The starting design was an antibody Fv that sat across loops and neighbouring strands of its target, a bacterial Cupin 2 conserved barrel domain-containing protein.

Target sequence: MNISEDIGTKLLFENDRVRVWDLALAPGESTGMHRHENDYLYVVIGGGTLRGVSSDGTKREARDMVDGHVQWRDVDGEDVHEAINVGDESWRNIIVELKG

Starting design: VH: QVQLQQSDAELVKPGASVKISCKASGYTSTVLLMHWVKQKPEQGLEWIGYIRAYFDLIKYNEKFKGKATLTADKSSSTAYMQLNSLTSEDSAVYFCKMLPLQYWGQGTTLTVSS VL: DIVMTQSQKFMSTSLGNRVSVTCKASQNVFIFVAWFQQKPGQSPKTLIYSADDRQSGVPDRFTGSGSGTDFTLTINNVQSEDLAEYFCQQLYSIPLTFGGGTKLEIK

This is the structural model for those sequences.
């Protein structure tokens, strides 16, 4: 299993405290399996529907999210998963990863 | 290296069905996202749909619902497209295209001739 | 459905010149546009994805630009092997529609 440390598609900004990522997924695309080791939040742009898959293959329920939705995620140790755009339109969000 | 190998050209009569295959070498089903594209001379390219084999997630261009059925065999990394109730309008070259690696199959020519 | 328009069906140029192939979307598709090259009897080949990201193995004389509704594929220093048909495709919303194509030839 090839597990990425990149949690978005493009790194936008980084300093000692944060990394900011752009995540863009066309219909049917996914992040691939990736690892989160830091707490993060994301801000949804335009809305859409994602479905997560855990590292053990468990499929999560699809989540419909609206434009401007902010989602916080606590990471205890690590979280390894894949997110798939199951909607009819491209998915976009901004991810703020908190270092340290 | 990843390669997409499509099944051979088909010559069929109107009203028949065909099933075109597209095999991806060296790929696991968890990342296989296969698109299908129709190309007729002078009419350009048309997107038919995609299948994501691991999830059995399938989306169609509404124009092709009922005409095309997309399936996949996850164990062999092979995607299939069945075309039903063939008419001369279905004569075309059909391509599979795999994401994320942006590879195209070699194309399968379908000729529907009375 | 989003209509992708390539207003020039044919373009002529000379070796070494710069040419620009344009593609206009009927609505905002953000950066979700890809460009393909197709030679007669061959499969399409991906040149550009996400508006300006060059596919691995594609010469750097091919560049993509644009966002929103207006997109351009620019070919610098045109070579004889660049004689082909070029298509754009929007990947923003299903159905994932293609432009009508632009055939490039050398005078």
């Amino acid at each position: 299993m090839n597990i990425s440390e990149d949690i978005g598609t493009k790194l936008l900004f980084e300093n000692d405290r944060v990394r900011v990522w752009d995540l863009a997924l066309a219909p049917g695309e996914s992040t691939g399996m990736h690892r989160h080791e830091n707490d993060y939040l994301y801000v949804v742009i335009g809305g859409g529907t994602l479905r997560g898959v855990s590292s053990d293959g468990t499929k999560r329920e699809a989540r419909d999210m609206v434009d401007g939705h902010v989602q916080w995620r606590d990471v205890d140790g690590e979280d390894v998963h894949e997110a798939i755009n199951v909607g009819d339109e491209s998915w976009r969000n901004i991810i703020v990863e908190l270092k340290g | 290296q990843v390669q997409l190998q499509q099944s051979d050209a088909e010559l069929v009569k109107p009203g028949a069905s065909v099933k075109i295959s597209c095999k991806a070498s060296g790929y696991t089903s968890t990342v296989l996202l296969m698109h299908w594209v129709k190309q007729k001379p002078e009419q350009g390219l048309e997107w038919i749909g995609y299948i994501r084999a691991y999830f059995d997630l399938i989306k169609y261009n509404e124009k092709f619902k009922g005409k095309a059925t997309l399936t996949a065999d996850k164990s062999s990394s092979t995607a299939y497209m069945q075309l039903n109730s063939l008419t001369s309008e279905d004569s075309a070259v059909y391509f599979c295209k795999m994401l994320p690696l942006q590879y195209w199959g070699q194309g399968t020519t379908l000729t529907v001739s009375s | 459905d989003i209509v992708m328009t390539q207003s020039q069906k044919f373009m002529s140029t000379s070796l070494g010149n710069r040419v620009s192939v344009t593609c206009k979307a009927s609505q905002n598709v953000f950066i979700f546009v890809a460009w393909f090259q197709q030679k007669p009897g061959q499969s399409p080949k991906t040149l550009i994805y996400s508006a300006d990201d060059r596919q691995s193995g594609v010469p750097d004389r091919f560049t993509g630009s644009g966002s929103g509704t207006d997109f351009t594929l620019t070919i610098n220093n045109v070579q004889s092997e660049d004689l082909a048909e070029y298509f754009c495709q929007q990947l923003y919303s299903i159905p994932l529609t293609f432009g009508g194509g632009t055939k490039l030839e050398i005078k």

Numbering runs sequentially along each chain. Target loop P27–E29 lay against VH L33, Y50 and L99 and VL I94 and L96. CDR-H2 reached target E82 through VH R52, and target V53 and I84 through VH F55. The CDR-L3 backbone hydrogen-bonded to target D88 and S90, while VL F32 rested on target A24 and S90. All structures and outcomes here were computed, and none was confirmed by experiment.

Each variant was compared with the parent sequence, the best design up to that point.

## Variant 1: VH 52

With R to N at VH position 52, the predicted grip on the target was tighter than before. Asparagine kept the hydrogen bond to the target G28 backbone but gave up arginine's bonds to target S30 and E82. VH F55 left target K59 and settled against S30 and E82, while VH D56 formed a salt bridge with that lysine. The shorter side chain may have let its neighbours fit better. This variant became the parent sequence.

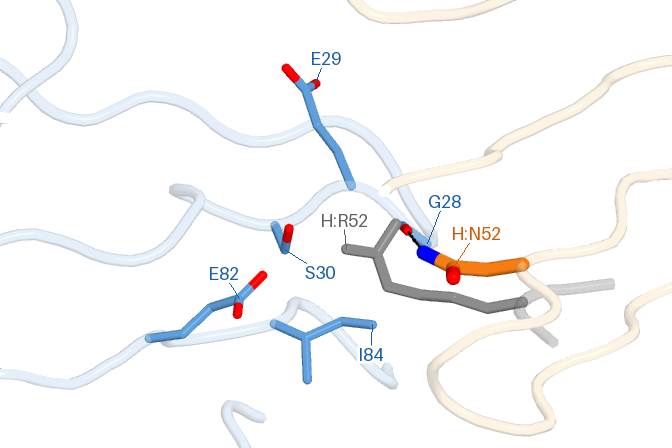
R to N at VH position 52, with the old side chain gray, the new one orange, and target residues including G28, S30 and E82 blue. Only one of the repeated predictions is pictured each time, with dashes for its possible hydrogen bonds; the text goes by what most predictions agree on, which may be fewer bonds.

## Variant 2: VH 54 and 59, VL 32

Combining Y to K at VH position 54, K to R at VH position 59 and F to I at VL position 32 was predicted to compromise binding. VH K54 gained a salt bridge to target E82, and VH R59 reproduced lysine's bonds to target V86 and D88. VL I32 still touched target S90 but no longer reached A24. That lost packing was a plausible cost, although no replacement was isolated.

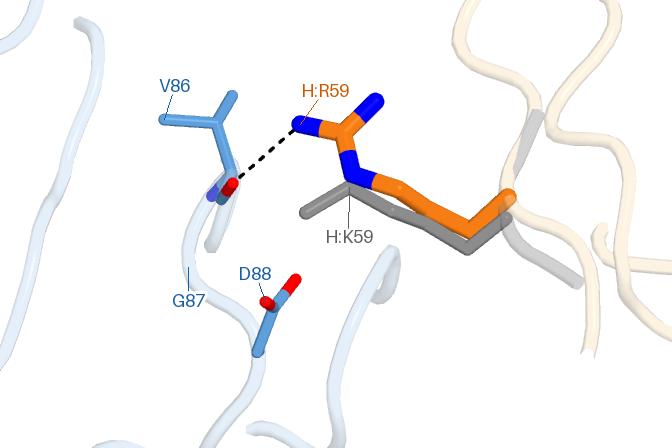
K to R at VH position 59, beside target V86, G87 and D88.

## Variant 3: VH 50, VL 32 and 92

After Y to I at VH position 50, F to T at VL position 32 and Y to K at VL position 92, the binder was expected to bind far more loosely. The aromatic residues had covered target P27, G28, A24, S90 and E89. The variant could not be placed reliably, so the removal of this packing offered only a likely, collective explanation.

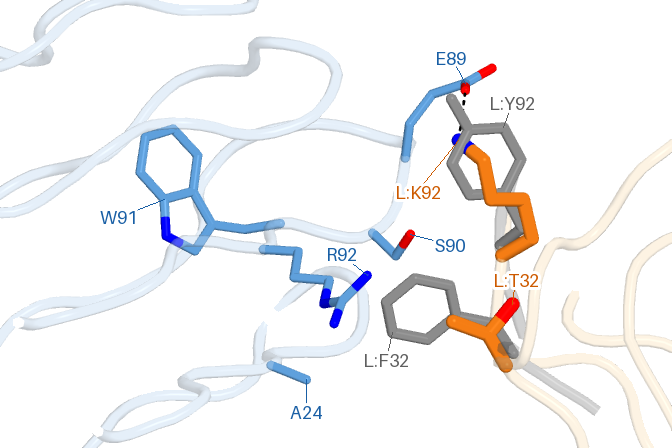
Y to K at VL position 92 and F to T at VL position 32, near target A24, E89 and S90.

## Variant 4: VH 55 and 59, VL 93

Adding F to R at VH position 55, K to Q at VH position 59 and S to Y at VL position 93 made modelled binding much weaker. In the parent sequence, VH F55 lay against target S30, V53, E82 and I84, VH K59 paired with target D88, and VL S93 only grazed the surface. No dependable complex emerged. Charge on a partly nonpolar patch, a missing salt bridge or added bulk could each have contributed.

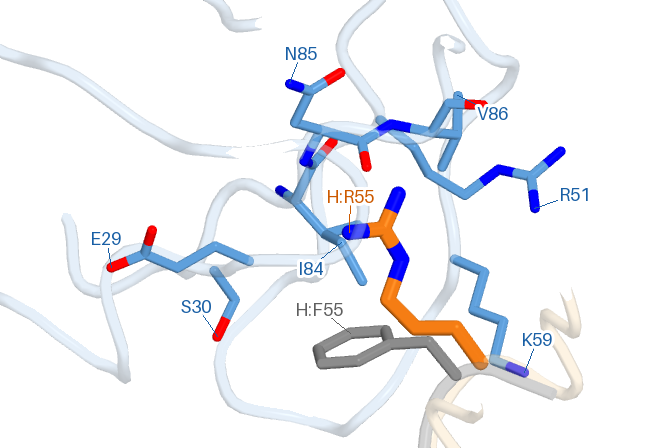
F to R at VH position 55, overlaid on the earlier pose near target S30, R51, K59 and I84.

## Variant 5: VL 94

In the modelled complex, I to N at VL position 94 was an affinity-reducing replacement. Asparagine kept the backbone bond to target D88 and added a hydrogen bond there, but lost isoleucine's packing against target P27. VH K59 also released the target V86 backbone. The polar gain apparently did not repay the loss of nonpolar contact with the proline ring.

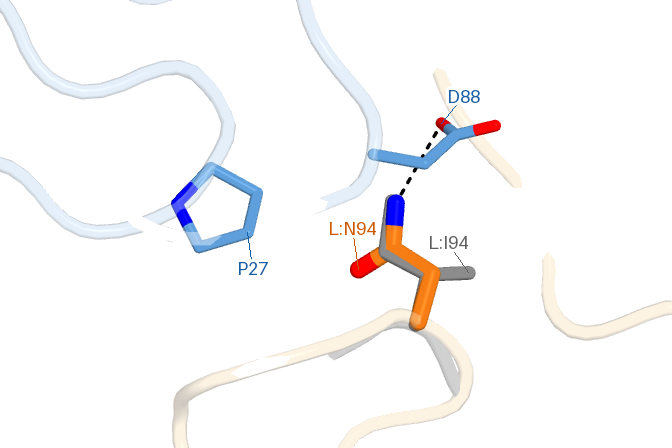
I to N at VL position 94, beside target P27 and D88.

## Variant 6: VL 32

As a result of F to R at VL position 32, predicted affinity was lost. The binder adopted a different pose, in which arginine paired with target E82, away from phenylalanine's site on target A24 and S90. The new salt bridge seemed a poor exchange for the original fit.

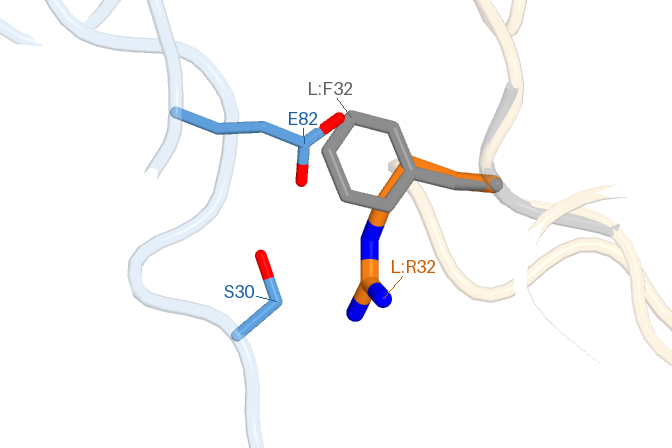
F to R at VL position 32, with the old binder overlaid on the new pose near target S30 and E82.

## Variant 7: VH 56

With D to E at VH position 56, the computed grip was about as tight as before. Aspartate had formed a salt bridge with target K59, whereas the longer glutamate found no lasting partner. The bridge therefore appeared to contribute little by itself. The parent sequence kept aspartate.

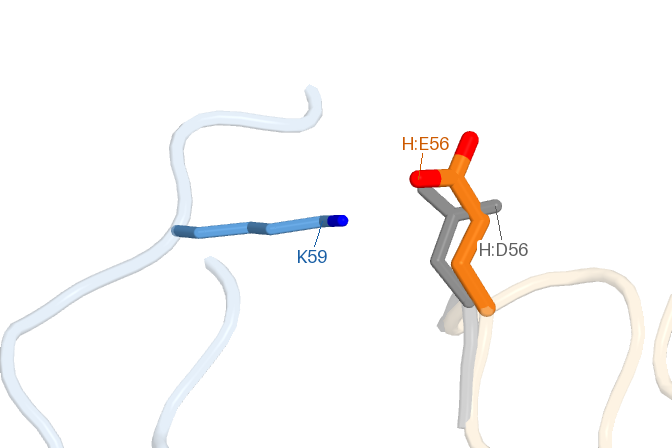
D to E at VH position 56, near target K59.

## Variant 8: VL 94

The replacement I to P at VL position 94 was predicted to compromise binding severely. Isoleucine had touched target P27 and D88 and made a backbone hydrogen bond with the latter. Proline lacks an amide hydrogen and restricts the backbone, so it may have broken that pairing or bent CDR-L3, though the variant's position was too uncertain to show this.

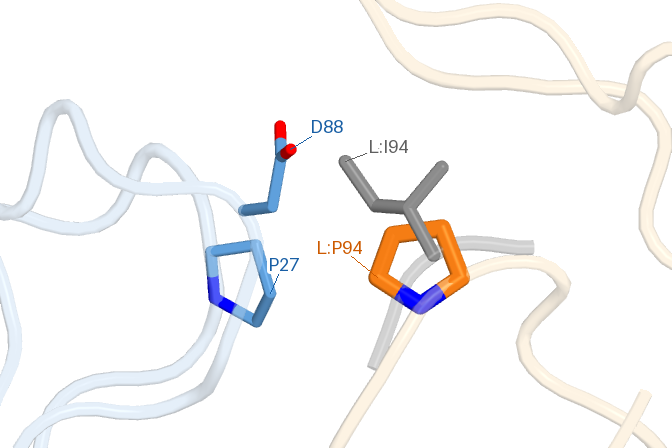
I to P at VL position 94, with target P27 and D88.

## Variant 9: VL 92

After Y to S at VL position 92, the binder was expected to bind much as before. Serine preserved the backbone bond to target S90 and traded tyrosine's contacts with target E89 for another hydrogen bond to S90. VL L91 lost its bond to S90, but VL S93 reached E89 and VL F32 gained target L25 and A26. These shifts apparently balanced, and tyrosine stayed.

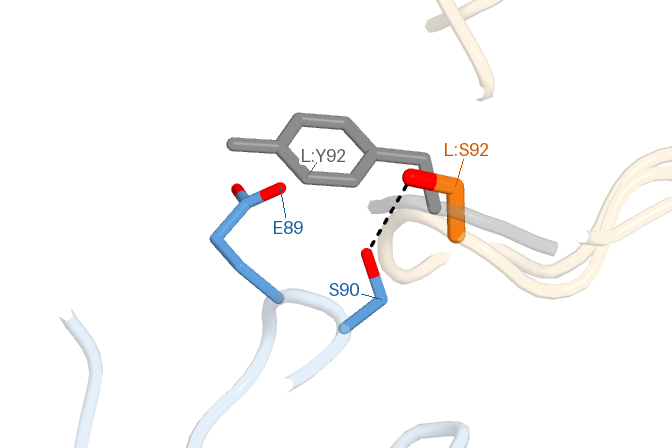
Y to S at VL position 92, beside target E89 and S90.

## Variant 10: VL 30

Adding F to D at VL position 30 made predicted binding tighter. Phenylalanine had made no consistent contact, whereas aspartate lay against target R92 and formed a salt bridge. Matching that positive charge seemed to outweigh the loss of VL Y92's packing against target E89. The replacement entered the parent sequence.

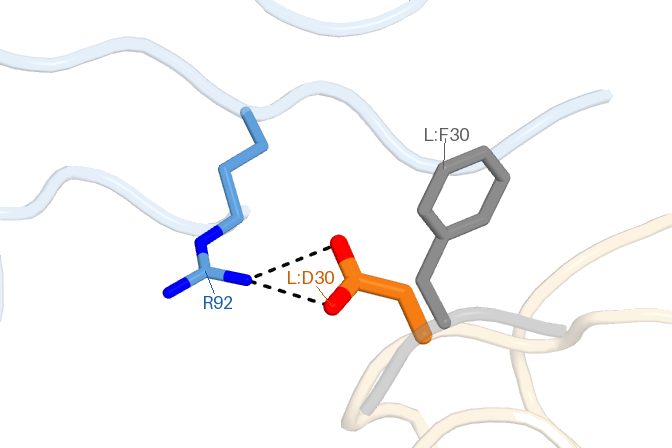
F to D at VL position 30, beside target R92.

## Variant 11: VH 52, VL 32 and 91

Together, N to D at VH position 52, F to V at VL position 32 and L to P at VL position 91 were computed to be strongly affinity-reducing. In the parent sequence, VH N52 bonded to the target G28 backbone, VL F32 covered target A24 and S90, and the VL L91 backbone bonded to S90. No trustworthy arrangement was found, leaving the effects of new charge, reduced bulk and a constrained backbone unresolved.

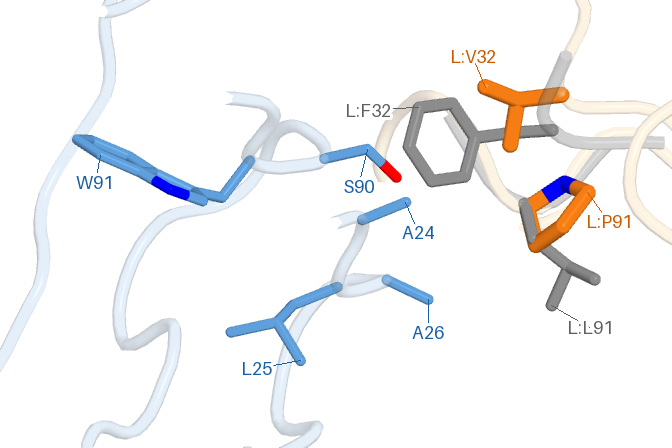
F to V at VL position 32 and L to P at VL position 91, overlaid on the earlier pose near target A24, A26 and S90.

## Variant 12: VH 31, 53 and 54

As a result of V to N at position 31, A to P at position 53 and Y to K at position 54, all in VH, predicted affinity was gained. Valine and tyrosine had only brushed the target. Now VH N31 hydrogen-bonded to target S30 and E82, and VH K54 formed a salt bridge with E82. Proline, like alanine, made no stable contact.

Polar partners probably suited this exposed acidic site, but no single replacement could be credited, and the same lysine bridge had appeared in the less favorable variant 2. All three were carried forward.

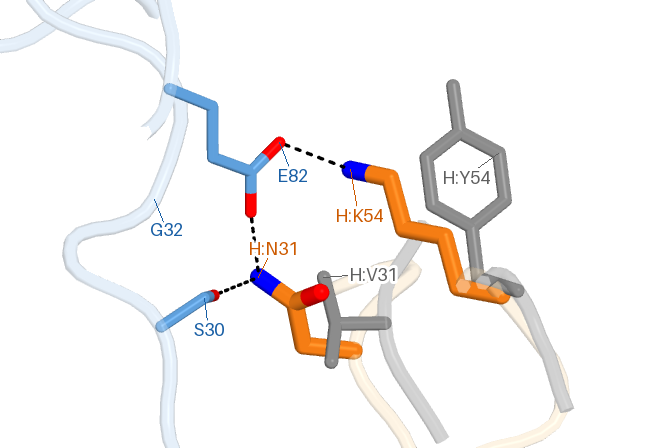
V to N at VH position 31 and Y to K at VH position 54, near target S30, G32 and E82.

## Variant 13: VL 30

With D to W at VL position 30, the modelled grip was looser than before. Tryptophan reached target I45 and G46 but forfeited the salt bridge to target R92. Elsewhere, VH P100 gained contact with target E29 and VL L91 lost target A26. As with the original phenylalanine, an aromatic ring seemed less useful here than a complementary charge.

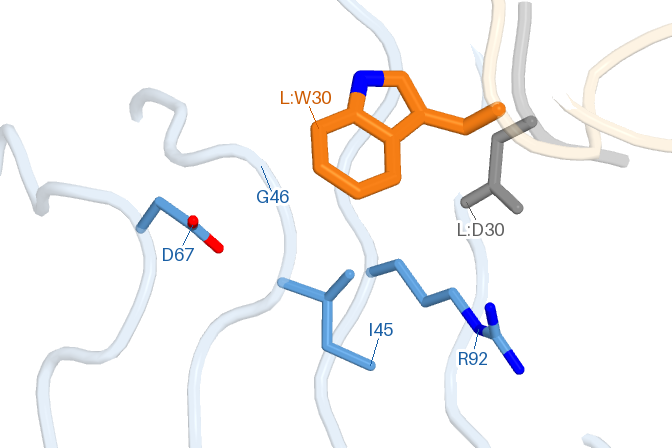
D to W at VL position 30, with target I45, G46 and R92.

## Variant 14: VH 55 and 56, VL 92

Combining F to S at VH position 55, D to N at VH position 56 and Y to M at VL position 92 was expected to compromise binding. Serine scarcely reached the patch around target I84, asparagine lost the bridge to target K59, and methionine kept only the backbone bond to target S90. VH N31 and L57 also lost target E82 and I84, respectively. Since VH 56 and VL 92 had tolerated other replacements, removal of the VH F55 ring was the likeliest cause, though it was not tested alone.

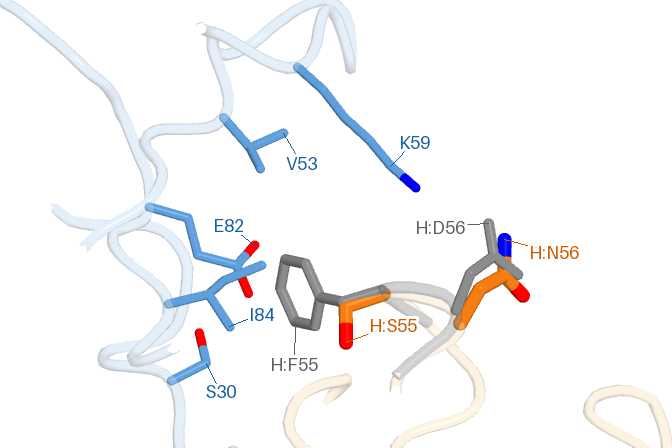
F to S at VH position 55 and D to N at VH position 56, near target V53, K59, E82 and I84.

## Variant 15: VL 94

After I to S at VL position 94, the binder was predicted to bind more loosely. The backbone bond to target D88 survived, but packing against target P27 and D88 disappeared. Together with the asparagine variant, this suggested that the position needed a nonpolar side chain as well as its backbone bond.

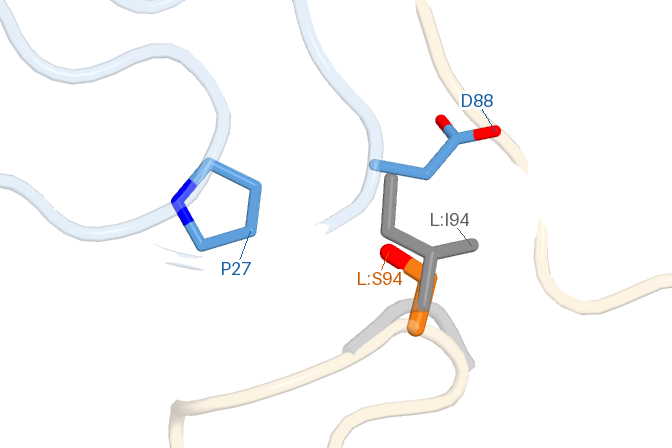
I to S at VL position 94, near target P27 and D88.

## Variant 16: VL 52

Adding D to N at VL position 52 made no appreciable difference to computed binding. Both side chains only skimmed target K10, so the charge probably mattered little at this peripheral position. The parent sequence was retained.

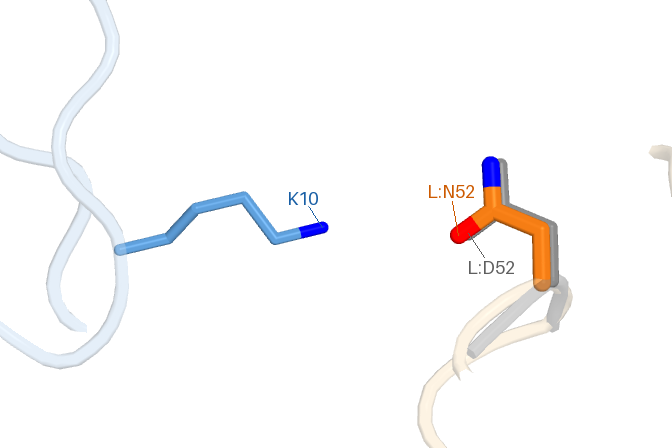
D to N at VL position 52, near target K10.

## Variant 17: VL 32

In the predicted complex, F to A at VL position 32 was an affinity-reducing replacement. Phenylalanine had spanned target A24, S90 and R92, whereas alanine hardly reached S90. VL Y92 gained packing against that serine, but VL L91 lost its backbone bond to it. A methyl group was apparently too small to fill the ring's place.

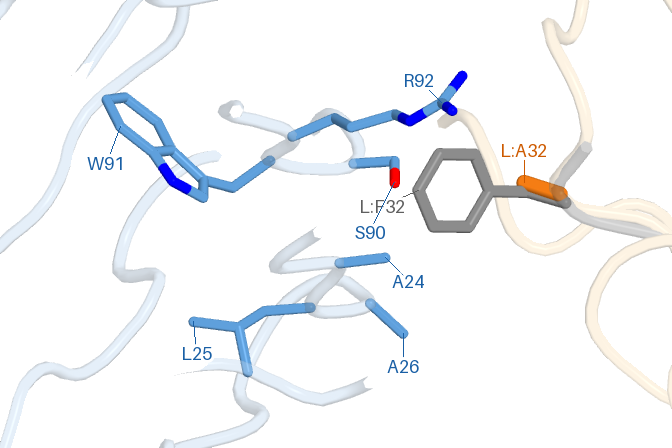
F to A at VL position 32, with target A24, S90 and R92.

## What the target wanted

The best design overall was variant 12, whose predicted binding was far better than that of the starting design. In VH it carried V to N at position 31, R to N at position 52, A to P at position 53 and Y to K at position 54. In VL it carried F to D at position 30.

Final design: VH: QVQLQQSDAELVKPGASVKISCKASGYTSTNLLMHWVKQKPEQGLEWIGYINPKFDLIKYNEKFKGKATLTADKSSSTAYMQLNSLTSEDSAVYFCKMLPLQYWGQGTTLTVSS VL: DIVMTQSQKFMSTSLGNRVSVTCKASQNVDIFVAWFQQKPGQSPKTLIYSADDRQSGVPDRFTGSGSGTDFTLTINNVQSEDLAEYFCQQLYSIPLTFGGGTKLEIK

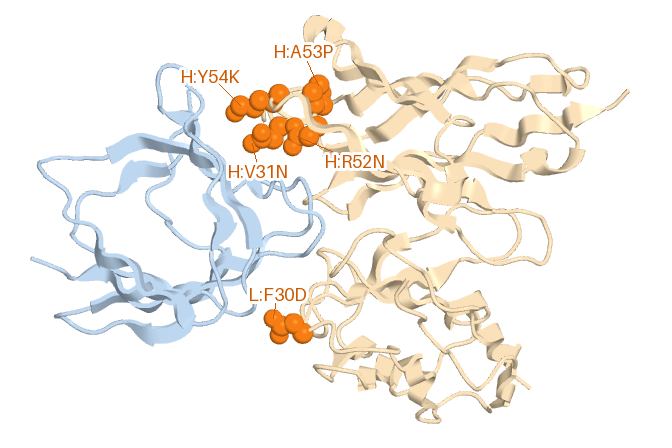
The whole final complex, with the target pale blue, the binder pale orange and side chains that differ from the start as orange spheres.

The predictions favored keeping an aromatic and aliphatic core. The clearest cases were phenylalanine at VL 32, over target A24 and S90, and isoleucine at VL 94, against target P27 with its backbone bonded to target D88. Aromatic rings at VH 50, on target P27 and G28, and at VH 55, on target V53 and I84, also seemed worth preserving, although that evidence came from combined replacements.

Around this core, the predictions favored well-placed polar groups: a compact asparagine at VH 52 for the target G28 backbone, an aspartate at VL 30 for target R92, and, as a set with VH P53, asparagine at VH 31 and lysine at VH 54 for the site formed by target S30 and E82. VH 56, VL 52 and VL 92 each tolerated the single replacement tried.

They disfavored proline in the hydrogen-bonded stretch of CDR-L3, smaller or polar residues at the core packing positions, and aromatic rings at VL 30. A new salt bridge or hydrogen bond did not improve predicted binding when it came at the expense of core packing.